Biochemist: The target is the head-tail adaptor protein from Pandoraea: MEAIVSPAQQRVIDASITGLRSPSDRAVARGWPRAKQVAEFICRQKALAAFDGKLKGVDRVFLGTDDPNSLSLIRSDKLVGTGQARYDGGWRTFSFECLMDPKTAKVTKFLIAMQAVPSV

The starting nanobody, numbered sequentially along its chain, is: QVQLVESGGGLVQAGGSLRLSCAASGRTFSNQLMGWFRQAPGKEREFVAVVSFFGDFIDYAHSVKGRFTISRDNAKNTVYLQMNSLKPEDTAVYYCAVLRFGRGGDPKYYWGQGTQVTVSS

Predicted starting complex, target first:
């Protein structure tokens, strides 16, 4: 089944893209796969809070990698994938599930599981 | 691969200003940080500033906060460092850096060749 977004999710994505200040940034974001748009404009807002008490000094979270297959949108209600968190000890890779209500576009749950410490 | 070309370094009197530029070429960026590090003679390379793809996260080393400003222009795939109120201790080779994450999420730094900044008293 092909990934789709709900009308509410599409409205959030469209509003977020319009709020980007640069025309080139807006064009880049419009060209993203749906999974990446959901990750950036819907799920990432909740990702930072999911680390409360799990890693010291988390101040930055990214969802996905350079590989477009690093994110999967399952219908309109679940995004799964790999992310990276910046914390006091460097960068920590994690897997995640972002559960959403398609009618409201709200994240209902953000679950993380941390992977082994990355080597450089 | 990512190739990074810095420019804008030079000699400047204390209290002066310089603007560094770093043009990135190669692959399209979708989830990268760009930033600046510096290395003074006899010292280890140290963090200066970083900016996220859309500029929603910016961080600075304590020693430069309030004096340096990082920005980026994604249309040109370029990051800038505006350095004001320069001090002799800012003298260093300034390196542009890109942090990317591979398929497994492993962080990888890509470095430019550096540009010399010399601040005379």
């Amino acid at each position: 089944m092909e990934a789709i977004v709900s009308p509410a999710q599409q409205r959030v994505i469209d509003a977020s893209i319009t709020g980007l200040r640069s025309p080139s940034d807006r064009a880049v974001a419009r060209g993203w796969p749906r999974a990446k748009q959901v990750a950036e404009f819907i799920c990432r807002q909740k990702a930072l809070a999911a680390f409360d008490g799990k890693l010291k000094g988390v101040d930055r979270v990214f969802l996905g990698t350079d590989d477009p297959n690093s994110l999967s949108l399952i219908r309109s209600d679940k995004l799964v994938g790999t992310g990276q968190a910046r914390y006091d000890g460097g960068w920590r890779t994690f897997s995640f599930e972002c559960l959403m209500d398609p009618k409201t576009a709200k994240v209902t749950k953000f679950l993380i599981a941390m992977q082994a410490v990355p080597s450089v | 691969q990512v190739q990074l070309v810095e420019s804008g370094g030079g000699l400047v009197q204390a209290g002066g200003s310089l603007r560094l530029s770093c043009a990135a070429s190669g692959r399209t960026f979708s989830n990268q940080l760009m930033g600046w590090f510096r290395q003074a003679p006899g010292k280890e390379r140290e963090f200066v500033a970083v900016v996220s793809f859309f500029g929603d996260f910016i961080d600075y080393a304590h020693s430069v906060k309030g004096r340096f400003t990082i920005s980026r222009d994604n249309a040109k795939n370029t990051v800038y460092l505006q350095m004001n109120s320069l001090k002799p201790e800012d003298t260093a080779v300034y390196y542009c850096a890109v942090l990317r994450f591979g398929r497994g999420g492993d962080p990888k730094y890509y470095w430019g060749q550096g540009t010399q900044v010399t601040v005379s008293s």

Structural biologist: Every structure and effect here is predicted by a model, with no binding measured.

Biochemist: Is this binder improved by P107G?

Structural biologist: It appears not; predicted binding worsens. In CDR3, proline rests against target W91 and P118, whereas the mutant cannot be placed reliably. Glycine probably both removes that contact surface and loosens the loop.

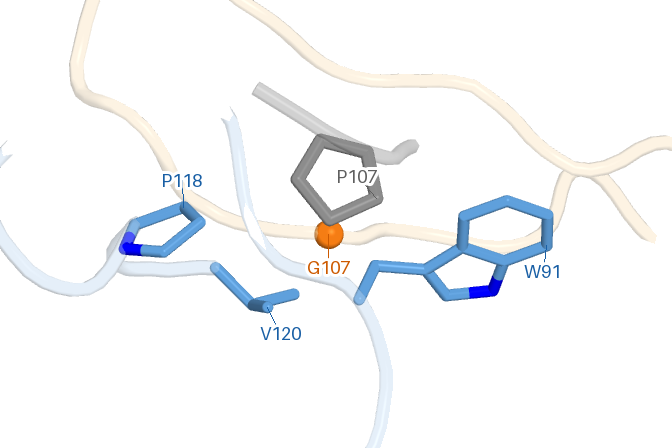
P107G overlaid on the parent pose near target W91, P118 and V120, with the old side chain gray, the new orange and target residues blue. The close-ups each come from a single predicted structure, whose polar contacts are dashed; a bond that most other predictions lack is treated as absent in the text.

Biochemist: If D59N, G102R and Y109S were made, would you call the result a stronger or weaker binder?

Structural biologist: Neither; it is predicted to be comparable, though it sits differently. CDR2 position 59 loses its salt bridge to target R86 and only grazes R30, G31 and W32. The two CDR3 positions make marginal contact before and after. These contacts don't explain the tie, and the parent sequence stays.

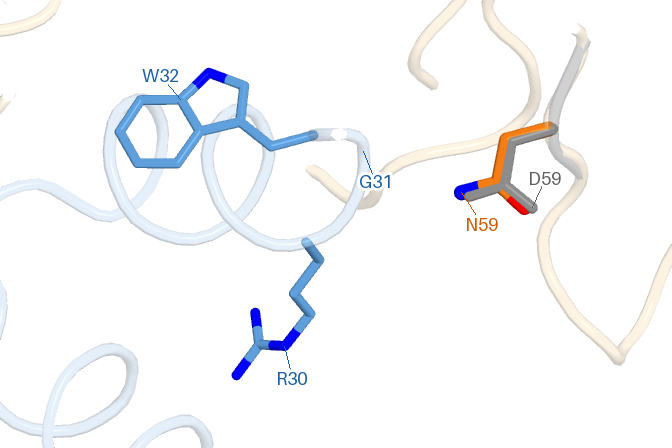
D59N near target R30, G31 and W32, with the parent overlaid on the new pose.

Biochemist: Verdict on S30R, L99E and F101K?

Structural biologist: Detrimental in the prediction, with no convincing complex. Binder S30 in CDR1 makes little contact, but in CDR3, L99 and F101 both lie against target W91. Charges may suit that aromatic surface poorly, though no single mutation can be blamed.

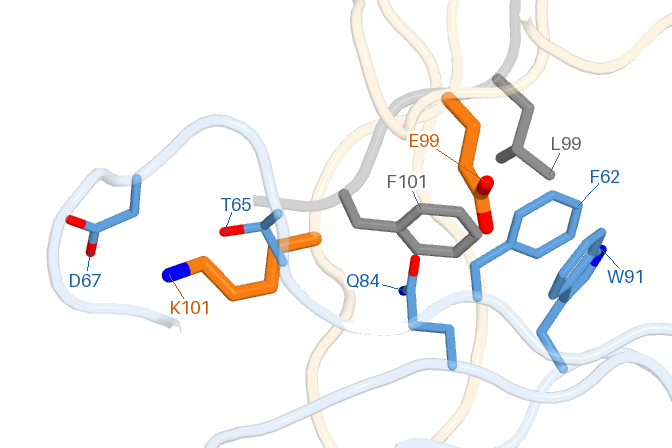
F101K and L99E beside target F62, Q84 and W91.

Biochemist: Is the binder improved by L33K, F54W and I58N?

Structural biologist: It appears not; modelled binding weakens and the placement becomes uncertain. Binder L33 in CDR1 normally covers target F62 and W91. In CDR2, F54 fits against target L20, D25 and W32, while I58 has no consistent partner. Burying lysine or crowding in tryptophan could hurt, but the effects aren't separable.

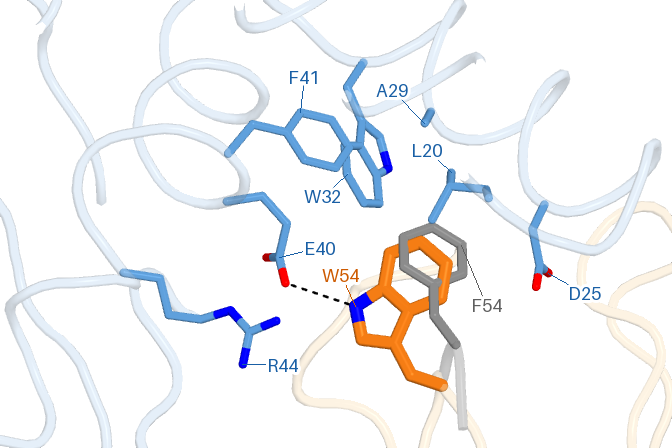
F54W among target L20, D25, A29 and W32.

Biochemist: Would F101Y make a stronger or weaker binder?

Structural biologist: Weaker, by prediction. The phenylalanine contacts target Q84 and W91 and forms a backbone-to-backbone hydrogen bond with D66. The mutant has no dependable pose, so perhaps the added hydroxyl is hard to accommodate.

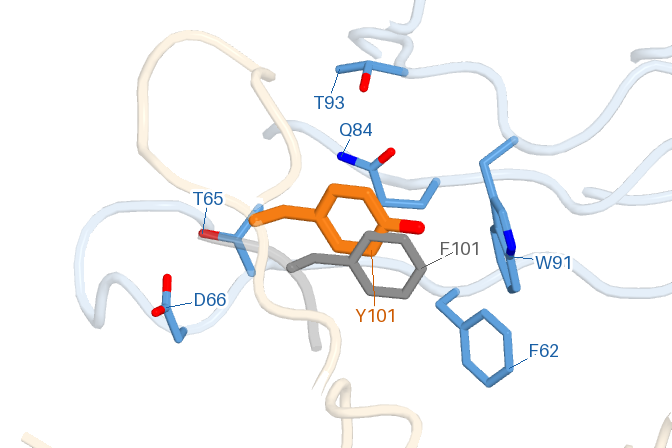
F101Y near target D66, Q84 and W91.

Biochemist: Verdict on F57W?

Structural biologist: Beneficial, with a large predicted gain, so this becomes the parent sequence. Both rings at this CDR2 position lie against target R60 and R86. The partners are unchanged, but the broader indole plausibly offers the arginines more surface for packing and cation–π attraction.

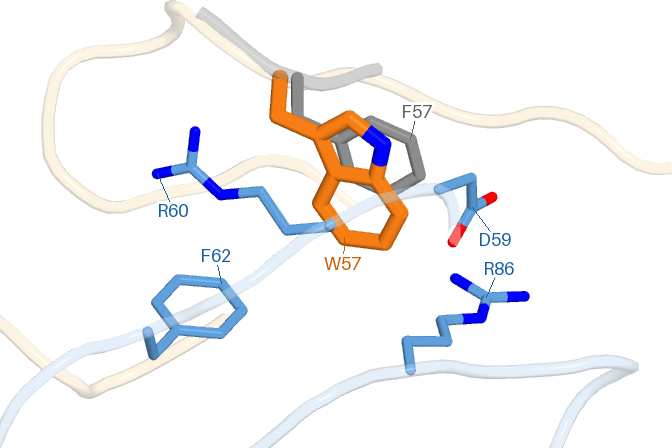
F57W with target D59, R60, F62 and R86.

Biochemist: Is that binder improved by N31T, F53L and R103E?

Structural biologist: It appears so in the model, and all three carry forward. CDR1 position 31 loses a hydrogen bond to the target's T65 backbone. CDR2 position 53 switches from target V28 to W32, and CDR3's new glutamate sits near target D67, a like charge.

Elsewhere, binder S30 loses target W32, while binder F54 and W57 gain target V28 and F62, respectively. Better CDR2 packing may outweigh the apparent costs, but the credit belongs to the set.

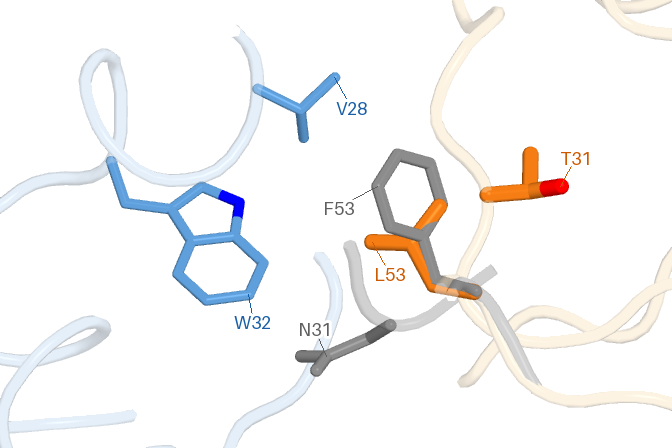
N31T and F53L near target V28 and W32, with the parent overlaid on the new pose.

Biochemist: With L99P, would you expect stronger or weaker binding?

Structural biologist: Much weaker, as modelled. Contact with target W91 disappears and the binder shifts. Its Q32 reaches target F62, but its R100 loses the salt bridge to target D66, and F101 leaves target T65. Proline's restricted backbone may distort CDR3.

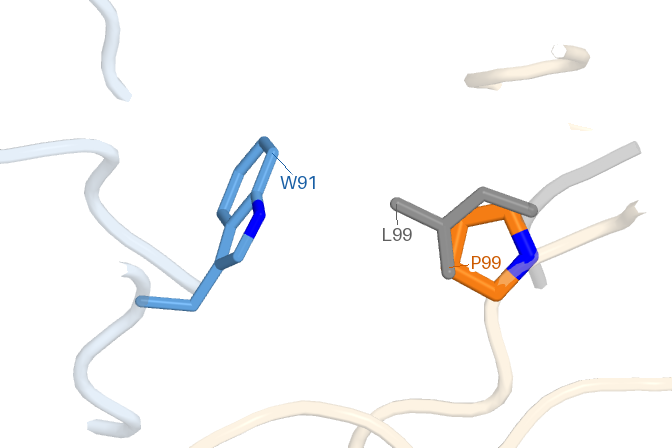
L99P beside target W91.

Biochemist: Verdict on D56N?

Structural biologist: Predicted to be strongly detrimental. This CDR2 aspartate forms salt bridges with target R44 and R60, despite E40 nearby. Asparagine merely brushes R44. Since the two side chains are similar in size, the negative charge seems to be what counts.

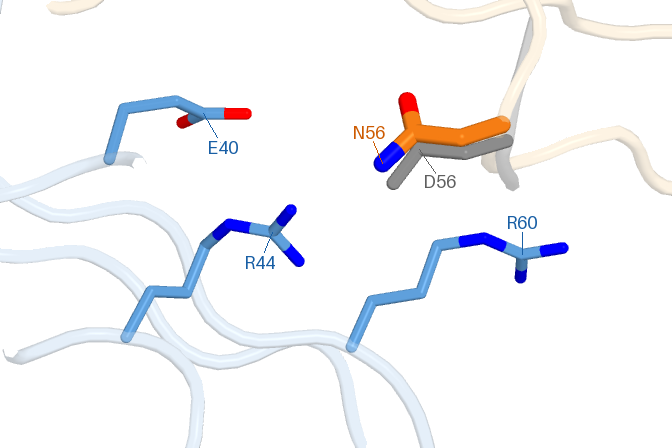
D56N with target E40, R44 and R60.

Biochemist: Is the current parent sequence improved by F101Y?

Structural biologist: It appears not; computed binding worsens sharply. The ring trades target W91 for T93, and the backbone bond to D66 goes. In the shifted pose, binder Q32 gains contacts, but F54 loses target V28 and D56 loses its bridge to target R60. One hydroxyl seems to disturb even the neighbouring loop.

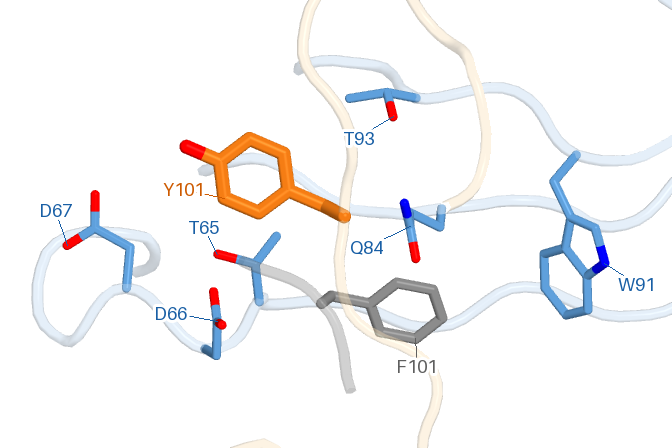
F101Y among target T65, Q84, W91 and T93.

Biochemist: If P107I were made, would the binder be stronger or weaker?

Structural biologist: Stronger, in the prediction, and it joins the parent sequence. Isoleucine keeps target W91 and adds Q84, although binder L99 eases away from W91. Taken with the glycine mutant, this suggests that nonpolar bulk matters more here than proline's ring.

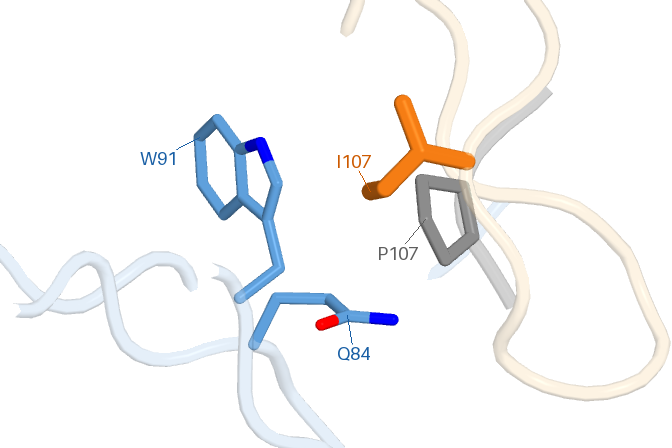
P107I beside target Q84 and W91.

Biochemist: Verdict on Y109W?

Structural biologist: Detrimental, as computed. Tyrosine only skims target W91, and tryptophan finds no lasting contact. Binder L99 regains W91, and the framework's A75 backbone gains a hydrogen bond to target S24, so the contacts leave the decline unexplained.

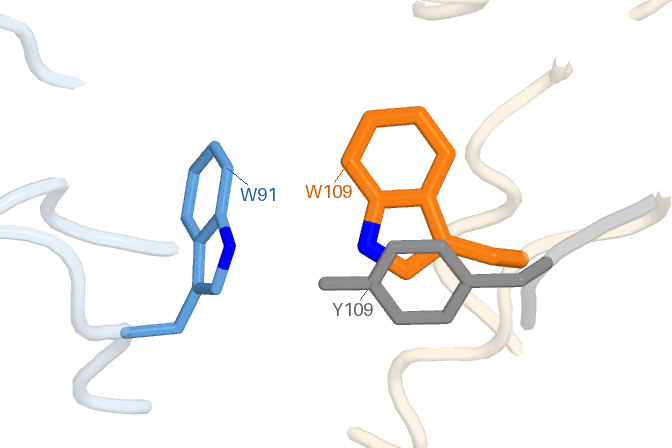
Y109W with target W91.

Biochemist: Is the binder improved by L99I?

Structural biologist: It appears not; predicted binding hardly changes, so leucine stays. Either isomer touches target W91 only lightly, and a new hydrogen bond from binder Y109 to W91 brings no evident benefit.

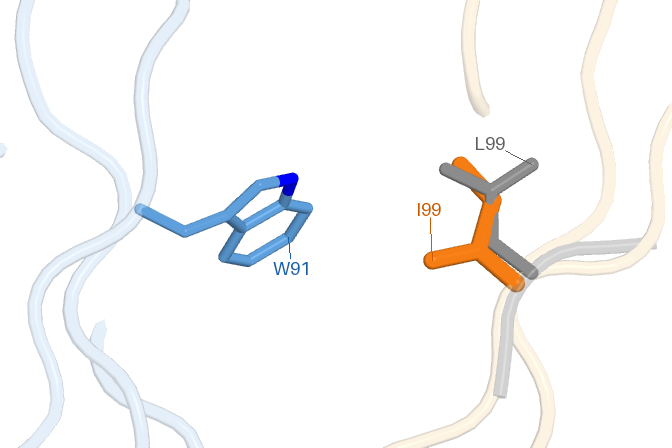
L99I near target W91.

Biochemist: Would you call the L33E mutant stronger or weaker?

Structural biologist: Far weaker, according to the model. Glutamate keeps target F62 but gives up W91 and forms a salt bridge with R60. Meanwhile binder D56 loses its own bridge to R60, and W57 loses target D59. The new charge apparently competes for an arginine that already has a partner.

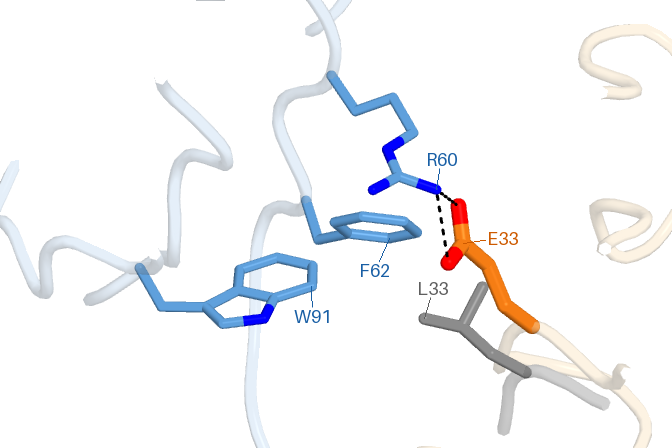
L33E with target R60, F62 and W91.

Biochemist: Verdict on F101A?

Structural biologist: Severely detrimental in the prediction. Phenylalanine nestles among target F62, T65, Q84 and W91, and with alanine no trustworthy arrangement emerges. A methyl group presumably leaves too much of that space empty.

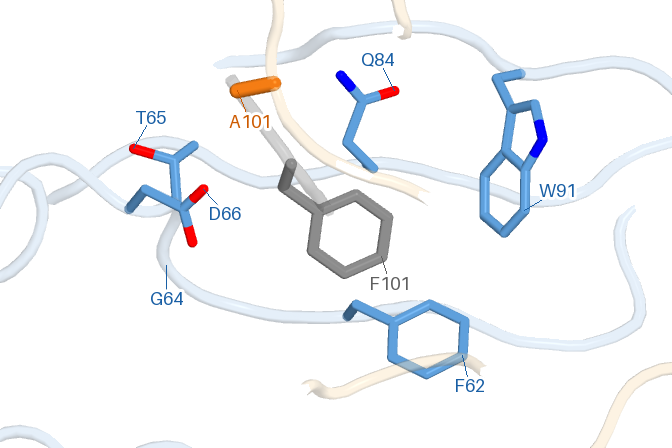
F101A overlaid on the parent pose near target F62, T65, Q84 and W91.

Biochemist: With I107 present, would F101Y give a stronger or weaker binder?

Structural biologist: Much weaker is the prediction. Tyrosine retains target F62, T65 and Q84, but again loses W91 and the backbone bond to D66. The site seems to need a ring without a polar tip.

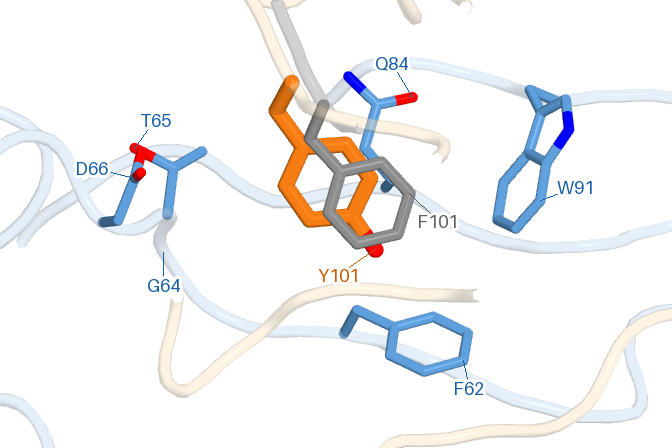
F101Y among target F62, T65, D66, Q84 and W91.

Biochemist: Which design comes out best overall?

Structural biologist: The one carrying N31T, F53L, F57W, R103E and P107I, predicted to bind far better than the start: QVQLVESGGGLVQAGGSLRLSCAASGRTFSTQLMGWFRQAPGKEREFVAVVSLFGDWIDYAHSVKGRFTISRDNAKNTVYLQMNSLKPEDTAVYYCAVLRFGEGGDIKYYWGQGTQVTVSS

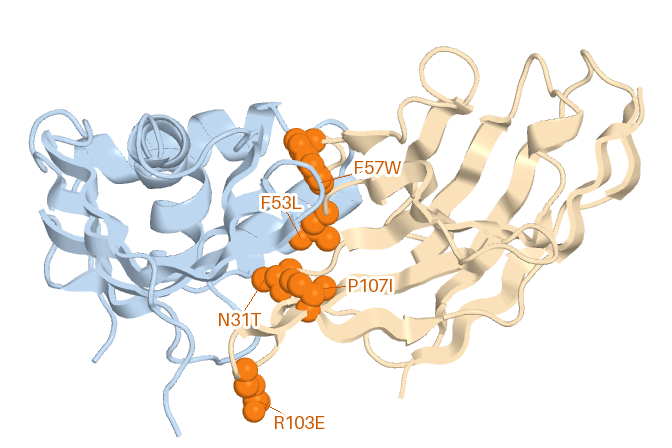
The whole final complex, with the target pale blue, the binder pale orange and side chains that differ from the start as orange spheres.

Biochemist: What does this target want from a binder?

Structural biologist: The predictions favor nonpolar side chains around target W91: leucine at binder position 33, phenylalanine at 101 and isoleucine at 107. In CDR2, they favor a negative charge at 56 for target R44 and R60, and a broad aromatic at 57 against R60 and R86.

The best model also keeps binder F54 against target L20, V28 and W32, with salt bridges from binder D59 to target R86 and binder R100 to target D66, though no single mutation tests these.

The predictions argue against shrinking or hydroxylating binder F101, neutralizing D56, or putting a charge at 33. In CDR3, they also disfavor proline at 99, glycine at 107 and tryptophan at 109.